The target is a YchJ-like middle NTF2-like domain-containing protein from Chlamydiota.

Target sequence: MSCSCHSEKPYEKCCAPYHAGTLLPPTASALMRSRYSGYALGKVDYILDTTHPDHPDNRIPIAQRRKQIEAFCQQTRFEGLEILSSEDGEPYSYVIFRAILSQNGVDGSFTERSQFAKVKGRWLYLKGERPNVSHGSTRGDE

Starting nanobody, numbered sequentially like the target: QVQLQESGGGLVQPGGSLRLSCAASGTDRIIFNMGWYRQAPGKERELVASIAPFGAIDYAESVEGRFTISRDNVKNTLYLQMNSLKPEDTAMYYCRDESTDSWGQGTQVTVSS

In silico complex, binder last:
């Protein structure tokens, strides 16, 4: 079965080792893909464990965050992922991606520039922001 | 259909702070793609801040560093913390569900010297 991160690789050779914890994602792009497939497969603890401590959602009590992530995973169809660019660096890396998703037929697709930080050898999701280039922020004009 | 209700507006001195809330009701769906907009008298409605499904946040340049958007998916509530308020921030503030293009009724923020 192809991985839910839309890499076109089998899950077992793509995100499965990251979800199982037997390997760490070697790049921010690999982490981003593994978080996308983590959402698609309801890997709530994986999303929690790969979120940087300084992420704004970490100010929410952990039991409440778990319920929020679980509900999001259960209500959302994860239909596509495209990596538009990546900017590799240390301690910070950036990935611009477009996610195709919906809830109960309502389109929720979006483009994000995600910042990742390397902490003690692990890439963690730090925050997302508006892309500096308007590739995915405008519909119908480009 | 989602129904959105803003609260927390009011009169404040320049340099002051306000916290706006936007409660969502009338839906079982978790609101996840949301924005705060504002409209001053005689002007077009403009985006102030938005938050995307995975938590990406975007701010208008005029408010960056002063305003903070956040959400609580359990309470289905969107927030806007507004610090260092200026007279130019005086406007009616609206929350919007970007996915359904649904708007709240608005809450007035007035910053007077």
């Amino acid at each position: 079965m192809s991985c839910s991160c839309h890499s076109e690789k089998p899950y077992e050779k793509c995100c499965a080792p990251y979800h199982a914890g037997t390997l760490l994602p070697p790049t921010a792009s690999a982490l981003m893909r593994s978080r996308y497939s983590g959402y698609a497969l309801g890997k709530v603890d994986y999303i929690l464990d790969t979120t940087h401590p300084d992420h704004p959602d970490n100010r929410i009590p952990i039991a409440q965050r778990r319920k929020q992530i679980e509900a999001f995973c259960q209500q959302t169809r994860f239909e596509g992922l495209e990596i538009l660019s990546s900017e590799d660096g240390e301690p910070y890396s950036y990935v611009i991606f477009r996610a195709i998703l919906s809830q109960n037929g309502v389109d929720g697709s979006f483009t994000e520039r995600s910042q990742f930080a390397k902490v003690k050898g692990r890439w963690l999701y730090l925050k997302g922001e508006r892309p500096n280039v308007s590739h995915g922020s405008t519909r119908g004009d480009e | 259909q989602v129904q959105l209700q803003e609260s927390g507006g009011g009169l404040v001195q320049p340099g002051g702070s306000l916290r706006l809330s936007c409660a969502a009701s009338g839906t079982d769906r978790i609101i996840f793609n949301m924005g705060w907009y504002r409209q001053a008298p005689g002007k077009e409605r403009e985006l102030v801040a938005s938050i995307a499904p995975f938590g990406a946040i975007d701010y208008a340049e005029s408010v960056e560093g002063r305003f903070t958007i956040s959400r609580d998916n359990v309470k289905n509530t969107l927030y806007l913390q507004m610090n260092s308020l200026k007279p130019e921030d005086t406007a009616m503030y609206y929350c919007r569900d970007e996915s359904t293009d649904s708007w709240g009724q608005g809450t007035q923020v007035t910053v007077s010297s």

Every structure and binding outcome here comes from prediction, and none has been measured.

The first variant changes the nanobody's arginine 29 to glutamate and aspartate 58 to glutamate, and predicted binding is much weaker. In the starting design, Arg29 in CDR1 rests against the target's Gln103, while Asp58 in CDR2 forms a salt bridge with the target's Arg130. The variant has no reliable placement, so we cannot separate the charge reversal from the lengthened acid.

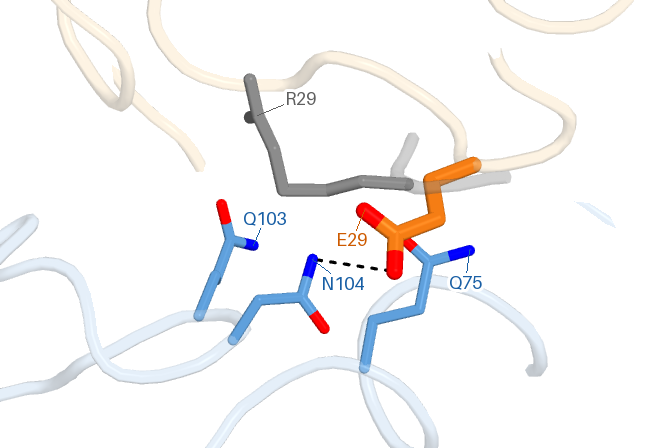
Arginine 29 to glutamate, with the old side chain gray, the new one orange, and the target's Gln75, Gln103 and Asn104 blue. Throughout, dashed lines are the polar contacts of just the one model drawn; only those that persist from model to model count as bonds in the text.

Swapping arginine 29 to serine and alanine 56 to valine is expected to reduce affinity sharply. Ala56, in CDR2, lies against the target's Glu112 and Gly128. Again no dependable pose emerges, and either swap could be responsible.

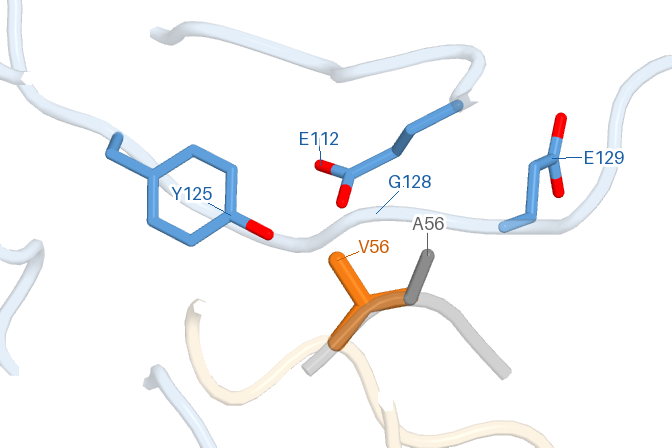
Alanine 56 to valine beside the target's Glu112, Tyr125, Gly128 and Glu129.

Changing alanine 56 to arginine and isoleucine 57 to arginine is predicted to strengthen binding greatly. Arg56 keeps alanine's contacts, extends to the target's Glu129 and Arg130, and hydrogen-bonds to the backbone of its Thr111. Where Ile57 only grazed the surface, Arg57 lies on the target's Pro56 and forms a salt bridge with its Asp57. These acidic surroundings plausibly suit both arginines, despite the like charge of Arg130 near Arg56. This variant becomes the current lead.

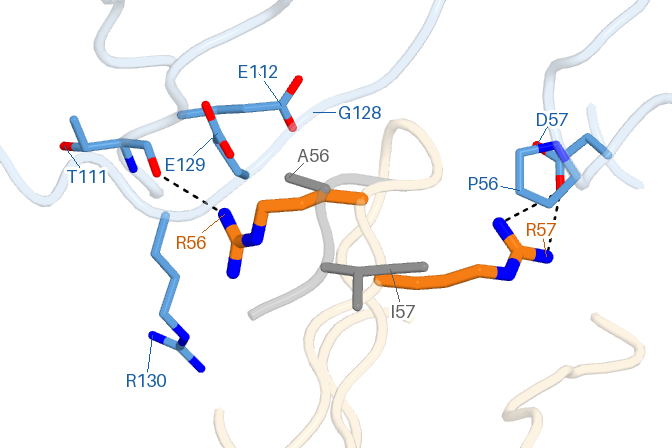
Alanine 56 to arginine and isoleucine 57 to arginine, with the target's Pro56, Asp57, Thr111, Glu112 and Gly128 to Arg130.

With arginine 29 to threonine and arginine 56 to aspartate, predicted binding falls far below the current lead. Thr29 makes no stable contact where arginine touched the target's Gln103 and Val106. Asp56 hydrogen-bonds to the target's Tyr125 and Gly128 backbone, but brings negative charge close to its Glu112, and the pose shifts. Repulsion may contribute, though neither swap is isolated.

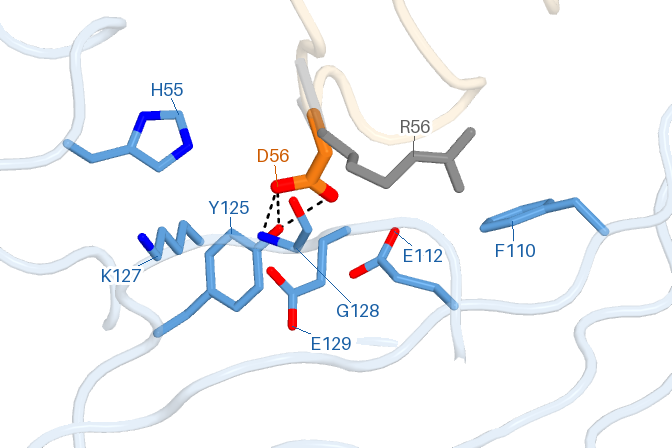
Arginine 56 to aspartate among the target's His55, Phe110, Glu112, Tyr125 and Lys127 to Glu129.

Arginine 29 to glutamine, on its own, is predicted to weaken binding. The side chain leaves the target's Gln103 and Val106 for Gln75 and Asn104, hydrogen-bonding to the latter. That bond apparently does not make up for arginine's reach or charge.

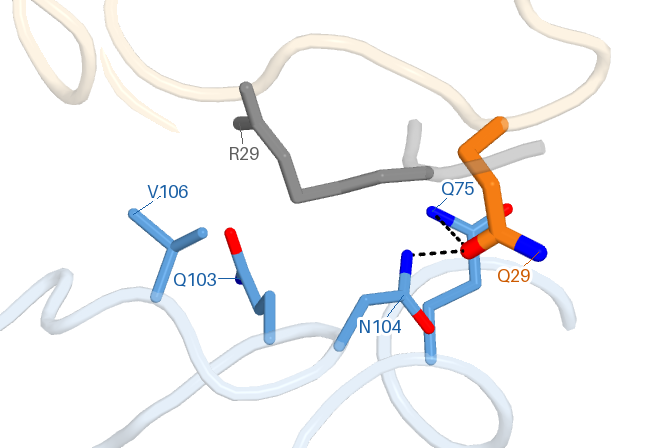
Arginine 29 to glutamine near the target's Gln75, Gln103, Asn104 and Val106.

Next comes arginine 57 to phenylalanine, which is expected to reduce affinity greatly. The ring still covers the target's Pro56 but cannot pair with its Asp57. This suggests that the salt bridge is the main thing Arg57 supplies.

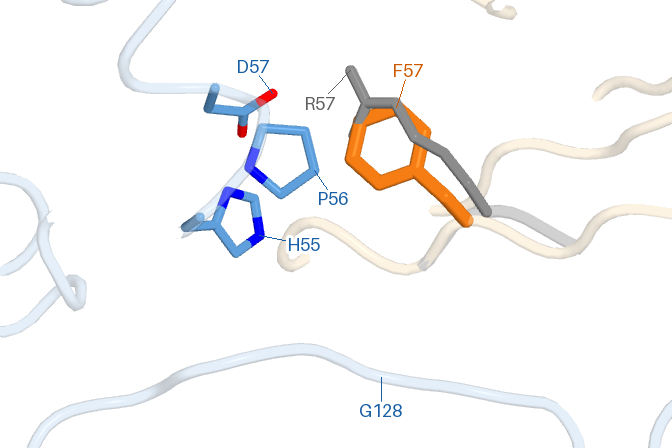
Arginine 57 to phenylalanine with the target's His55, Pro56, Asp57 and Gly128.

Predicted binding is much weaker when proline 53 goes to isoleucine. This CDR2 proline sits against the target's Phe72 and Phe110, whereas isoleucine keeps only Phe72, and the neighboring nanobody Phe54 loses the target's Phe78. Proline's constrained backbone probably helps present the loop to this aromatic patch.

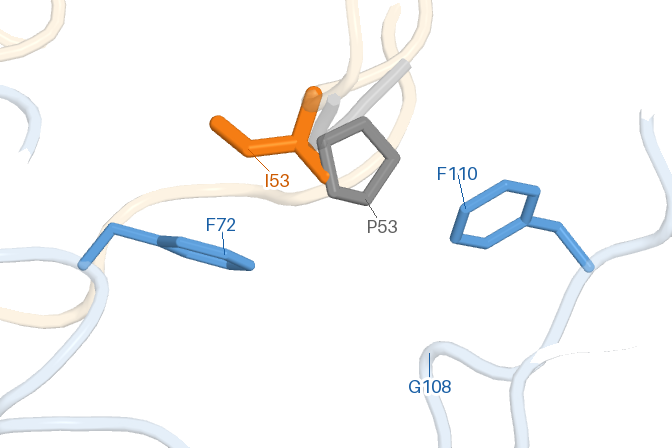
Proline 53 to isoleucine beside the target's Phe72, Gly108 and Phe110.

Isoleucine 30 to serine is expected to enhance affinity. Ile30, in CDR1, leans on the target's helix at Ala71 and Gln75, with a backbone hydrogen bond to Gln75, while serine touches the target's Gln103 instead. The nanobody's Arg29 trades its packing for a backbone hydrogen bond to the target's Asn104, and its Phe32 gains the target's Thr76 and Ser102. The smaller residue seems to let CDR1 settle along the target's strand and loop here. Ser30 joins the current lead.

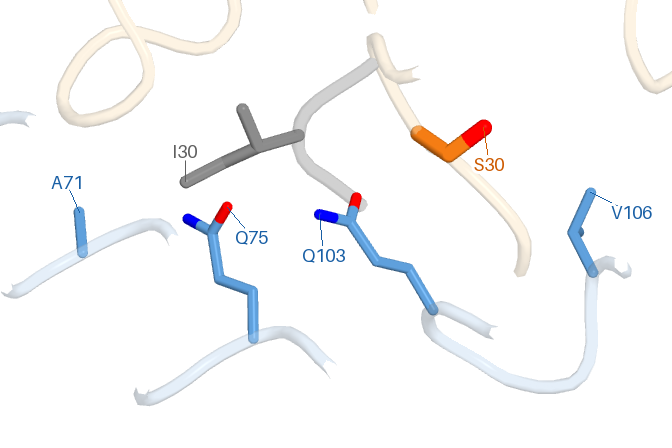
Isoleucine 30 to serine with the target's Ala71, Gln75, Gln103 and Val106.

Pairing phenylalanine 54 to leucine with arginine 57 to tyrosine is predicted to weaken binding substantially. Phe54 occupies a largely aromatic pocket formed by the target's Tyr36, Tyr39, Phe72, Phe78, Phe97, Leu101 and Phe110. Of these, leucine reaches only Tyr39, Phe72 and Phe110. Tyr57 hydrogen-bonds to the target's Asp57, but the salt bridge is gone. Both losses could matter.

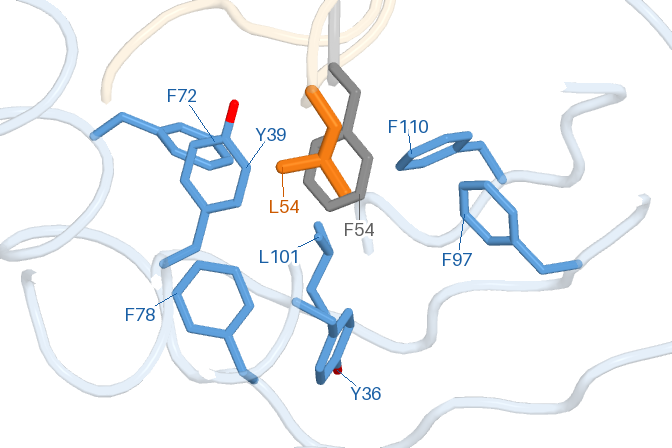
Phenylalanine 54 to leucine among the target's Tyr36, Tyr39, Phe72, Phe78, Phe97, Leu101 and Phe110.

For phenylalanine 32 to leucine together with serine 99 to methionine, predicted binding is stronger. Leu32, in CDR1, lets go of the target's Thr76 but keeps Phe72, Leu101 to Gln103, and Gly108. In CDR3, Met99 lies against the target's Asp107 and Gly108, which serine only brushed. Leucine may fit more comfortably, or methionine's length may add useful packing. Both swaps pass into the current lead.

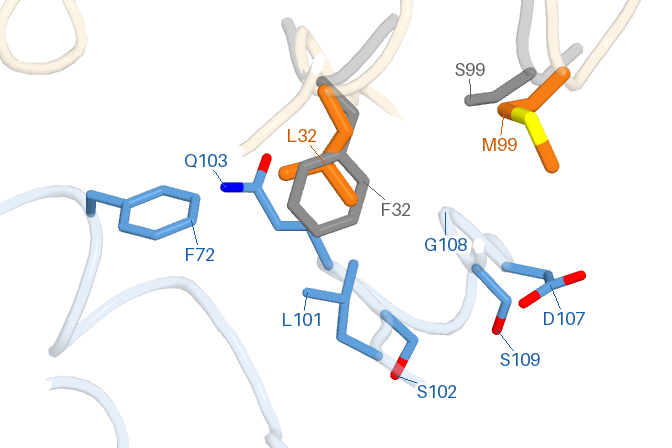
Phenylalanine 32 to leucine and serine 99 to methionine, with the target's Phe72, Leu101 to Gln103 and Asp107 to Ser109.

Arginine 29 to lysine leaves predicted binding essentially unchanged. Both residues hydrogen-bond to the target's Asn104 through their backbone, and both are long and positive, so the tolerance makes sense. The current lead keeps arginine.

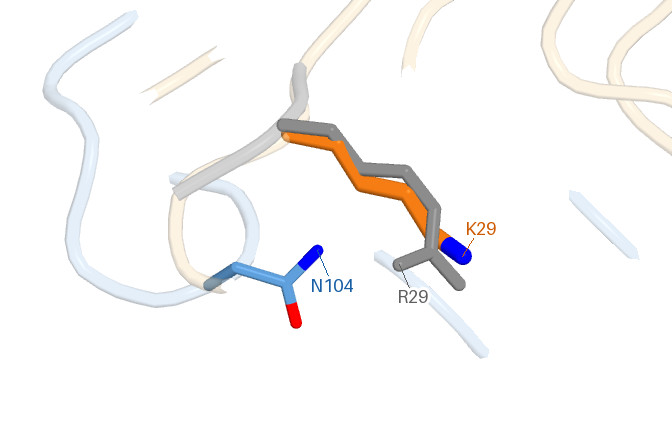
Arginine 29 to lysine next to the target's Asn104.

Leucine 32 to glycine is expected to reduce affinity markedly. All that remains of leucine's packing is a glancing contact with the target's Gln103. The nanobody's Arg29 and Asn33 also lose their hydrogen bonds to the target's Asn104 and Gly108, respectively. A hydrophobic side chain here appears to anchor the surrounding loop, which glycine may also make more flexible.

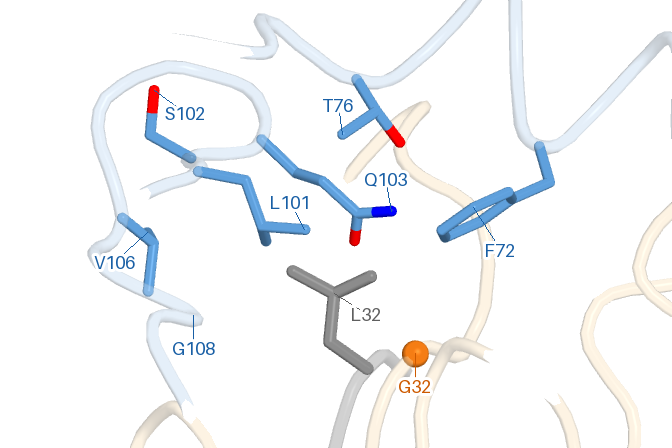
Leucine 32 to glycine, with the target's Phe72, Thr76, Leu101 to Gln103, Val106 and Gly108.

The variant with phenylalanine 54 to tyrosine and arginine 56 to lysine has far weaker predicted binding. Both swaps look conservative, yet the nanobody finds no convincing position. An extra hydroxyl may fit poorly in the Phe54 pocket, or lysine may not reproduce arginine's contacts along the target's Gly128 to Arg130.

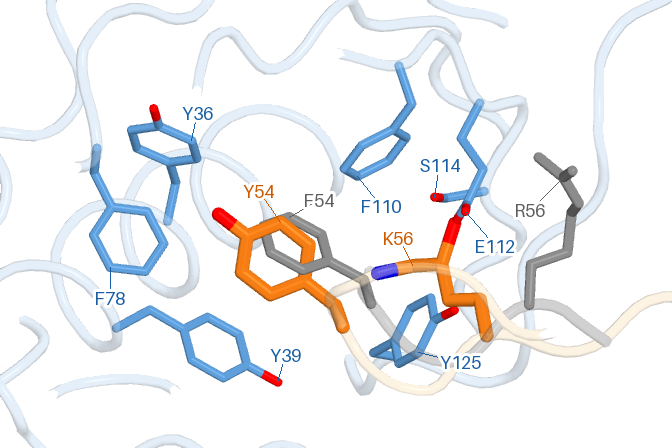
Phenylalanine 54 to tyrosine and arginine 56 to lysine, with the target's Tyr36, Tyr39, Phe78, Phe110, Glu112 and Tyr125.

Combining serine 30 to isoleucine with arginine 56 to leucine is predicted to weaken binding considerably. Ser30 touches the target's Val106 in the current lead, whereas isoleucine returns to the helix, and the nanobody's Arg29 loses its bond to the target's Asn104. Leu56 contacts the target's Phe110, Glu112 and Glu129, giving up Gly128 and Arg130 and offering the glutamates no countercharge.

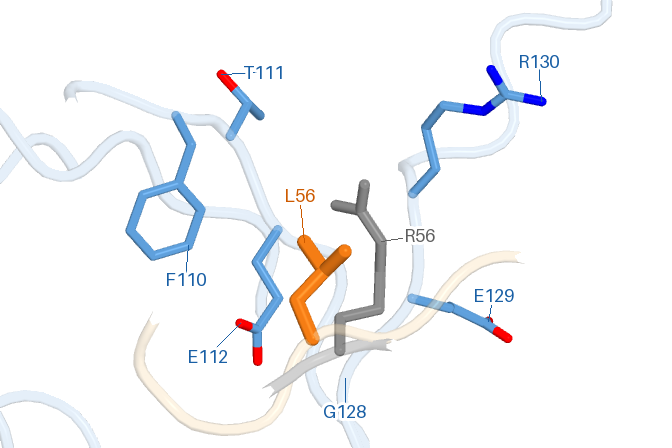
Arginine 56 to leucine beside the target's Phe110 to Glu112 and Gly128 to Arg130.

Serine 30 to isoleucine alone is also expected to reduce affinity sharply. Ile30 regains the target's Ala71 and Gln75, but the Asn104 bond disappears again, and the nanobody's Leu32 loses the target's Leu101 and Ser102. Bulk here probably draws CDR1 out of its better position. Since this swap suffices for a large loss, the previous variant says little about Leu56.

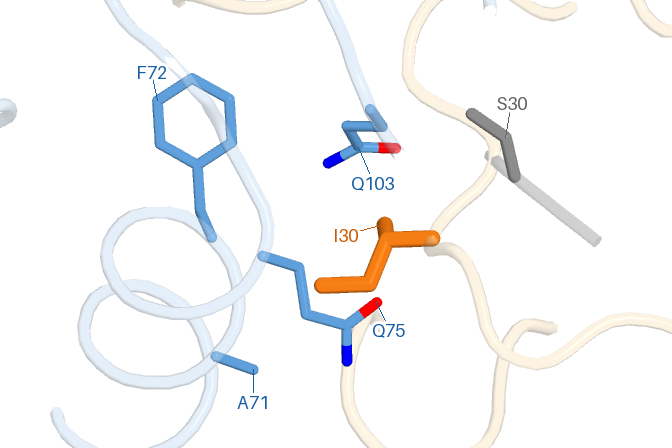
Serine 30 to isoleucine near the target's Ala71, Phe72, Gln75 and Gln103, with the old binder laid onto the new pose.

With phenylalanine 54 to alanine and glycine 55 to alanine, predicted binding is far weaker. No trustworthy pose is found. Emptying the aromatic pocket is the likely cause, since Gly55 only skims the target's His55 and Asp57, but the loop may also need glycine's backbone freedom.

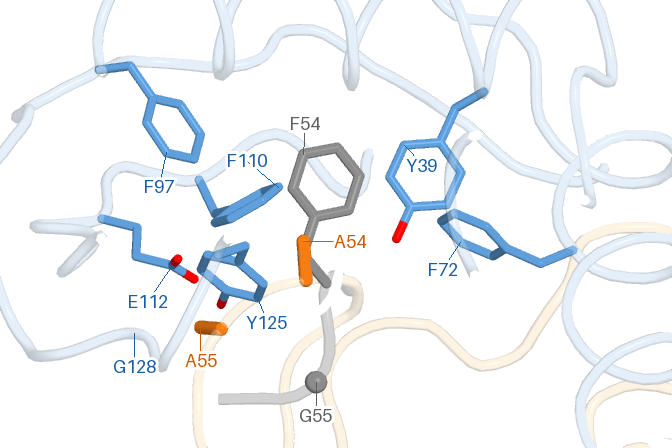
Phenylalanine 54 to alanine and glycine 55 to alanine, laid onto the earlier design's pose, with the target's Tyr39, Phe72, Phe97, Phe110 and Tyr125.

Arginine 56 to glutamine is predicted to weaken binding. Glutamine keeps the contacts with the target's Gly128 to Arg130, adds Glu112 and removes the like-charge pairing, so the contacts alone do not explain the loss. Positive charge near the target's glutamates may be worth more than the repulsion from its Arg130 costs.

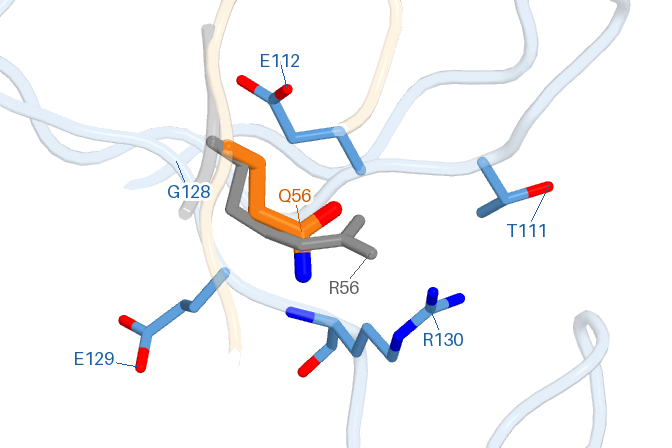
Arginine 56 to glutamine with the target's Thr111, Glu112 and Gly128 to Arg130.

The best design overall is the current lead, carrying Ser30, Leu32, Arg56, Arg57 and Met99, and its predicted binding is much stronger than that of the starting nanobody.

Final sequence: QVQLQESGGGLVQPGGSLRLSCAASGTDRSILNMGWYRQAPGKERELVASIAPFGRRDYAESVEGRFTISRDNVKNTLYLQMNSLKPEDTAMYYCRDEMTDSWGQGTQVTVSS

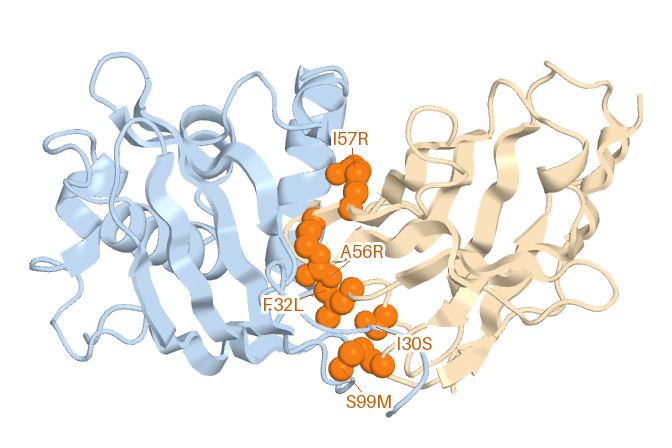
The final complex, with the target pale blue, the nanobody pale orange, and side chains that differ from the start as orange spheres.

The predictions favor a nanobody that fills the target's aromatic pocket with Phe54, supported by Pro53. Isoleucine at 53 is disfavored, and every replacement of Phe54 fares badly, although each comes with a second swap. Beside the pocket, the preference is for complementary charge: Arg57 against the target's Asp57, Arg56 near its Glu112 and Glu129, and the retained Asp58 against its Arg130. Neutral substitutes at 56 or 57 are best avoided, even when they preserve packing.

In CDR1, the predictions favor a long, positive side chain at 29, a small serine rather than isoleucine at 30, and a hydrophobic residue such as leucine at 32, where glycine is costly. This arrangement keeps the loop against the target's stretch from Leu101 to Gly108. Met99 adds packing at the end of that stretch, though its benefit is never separated from that of Leu32.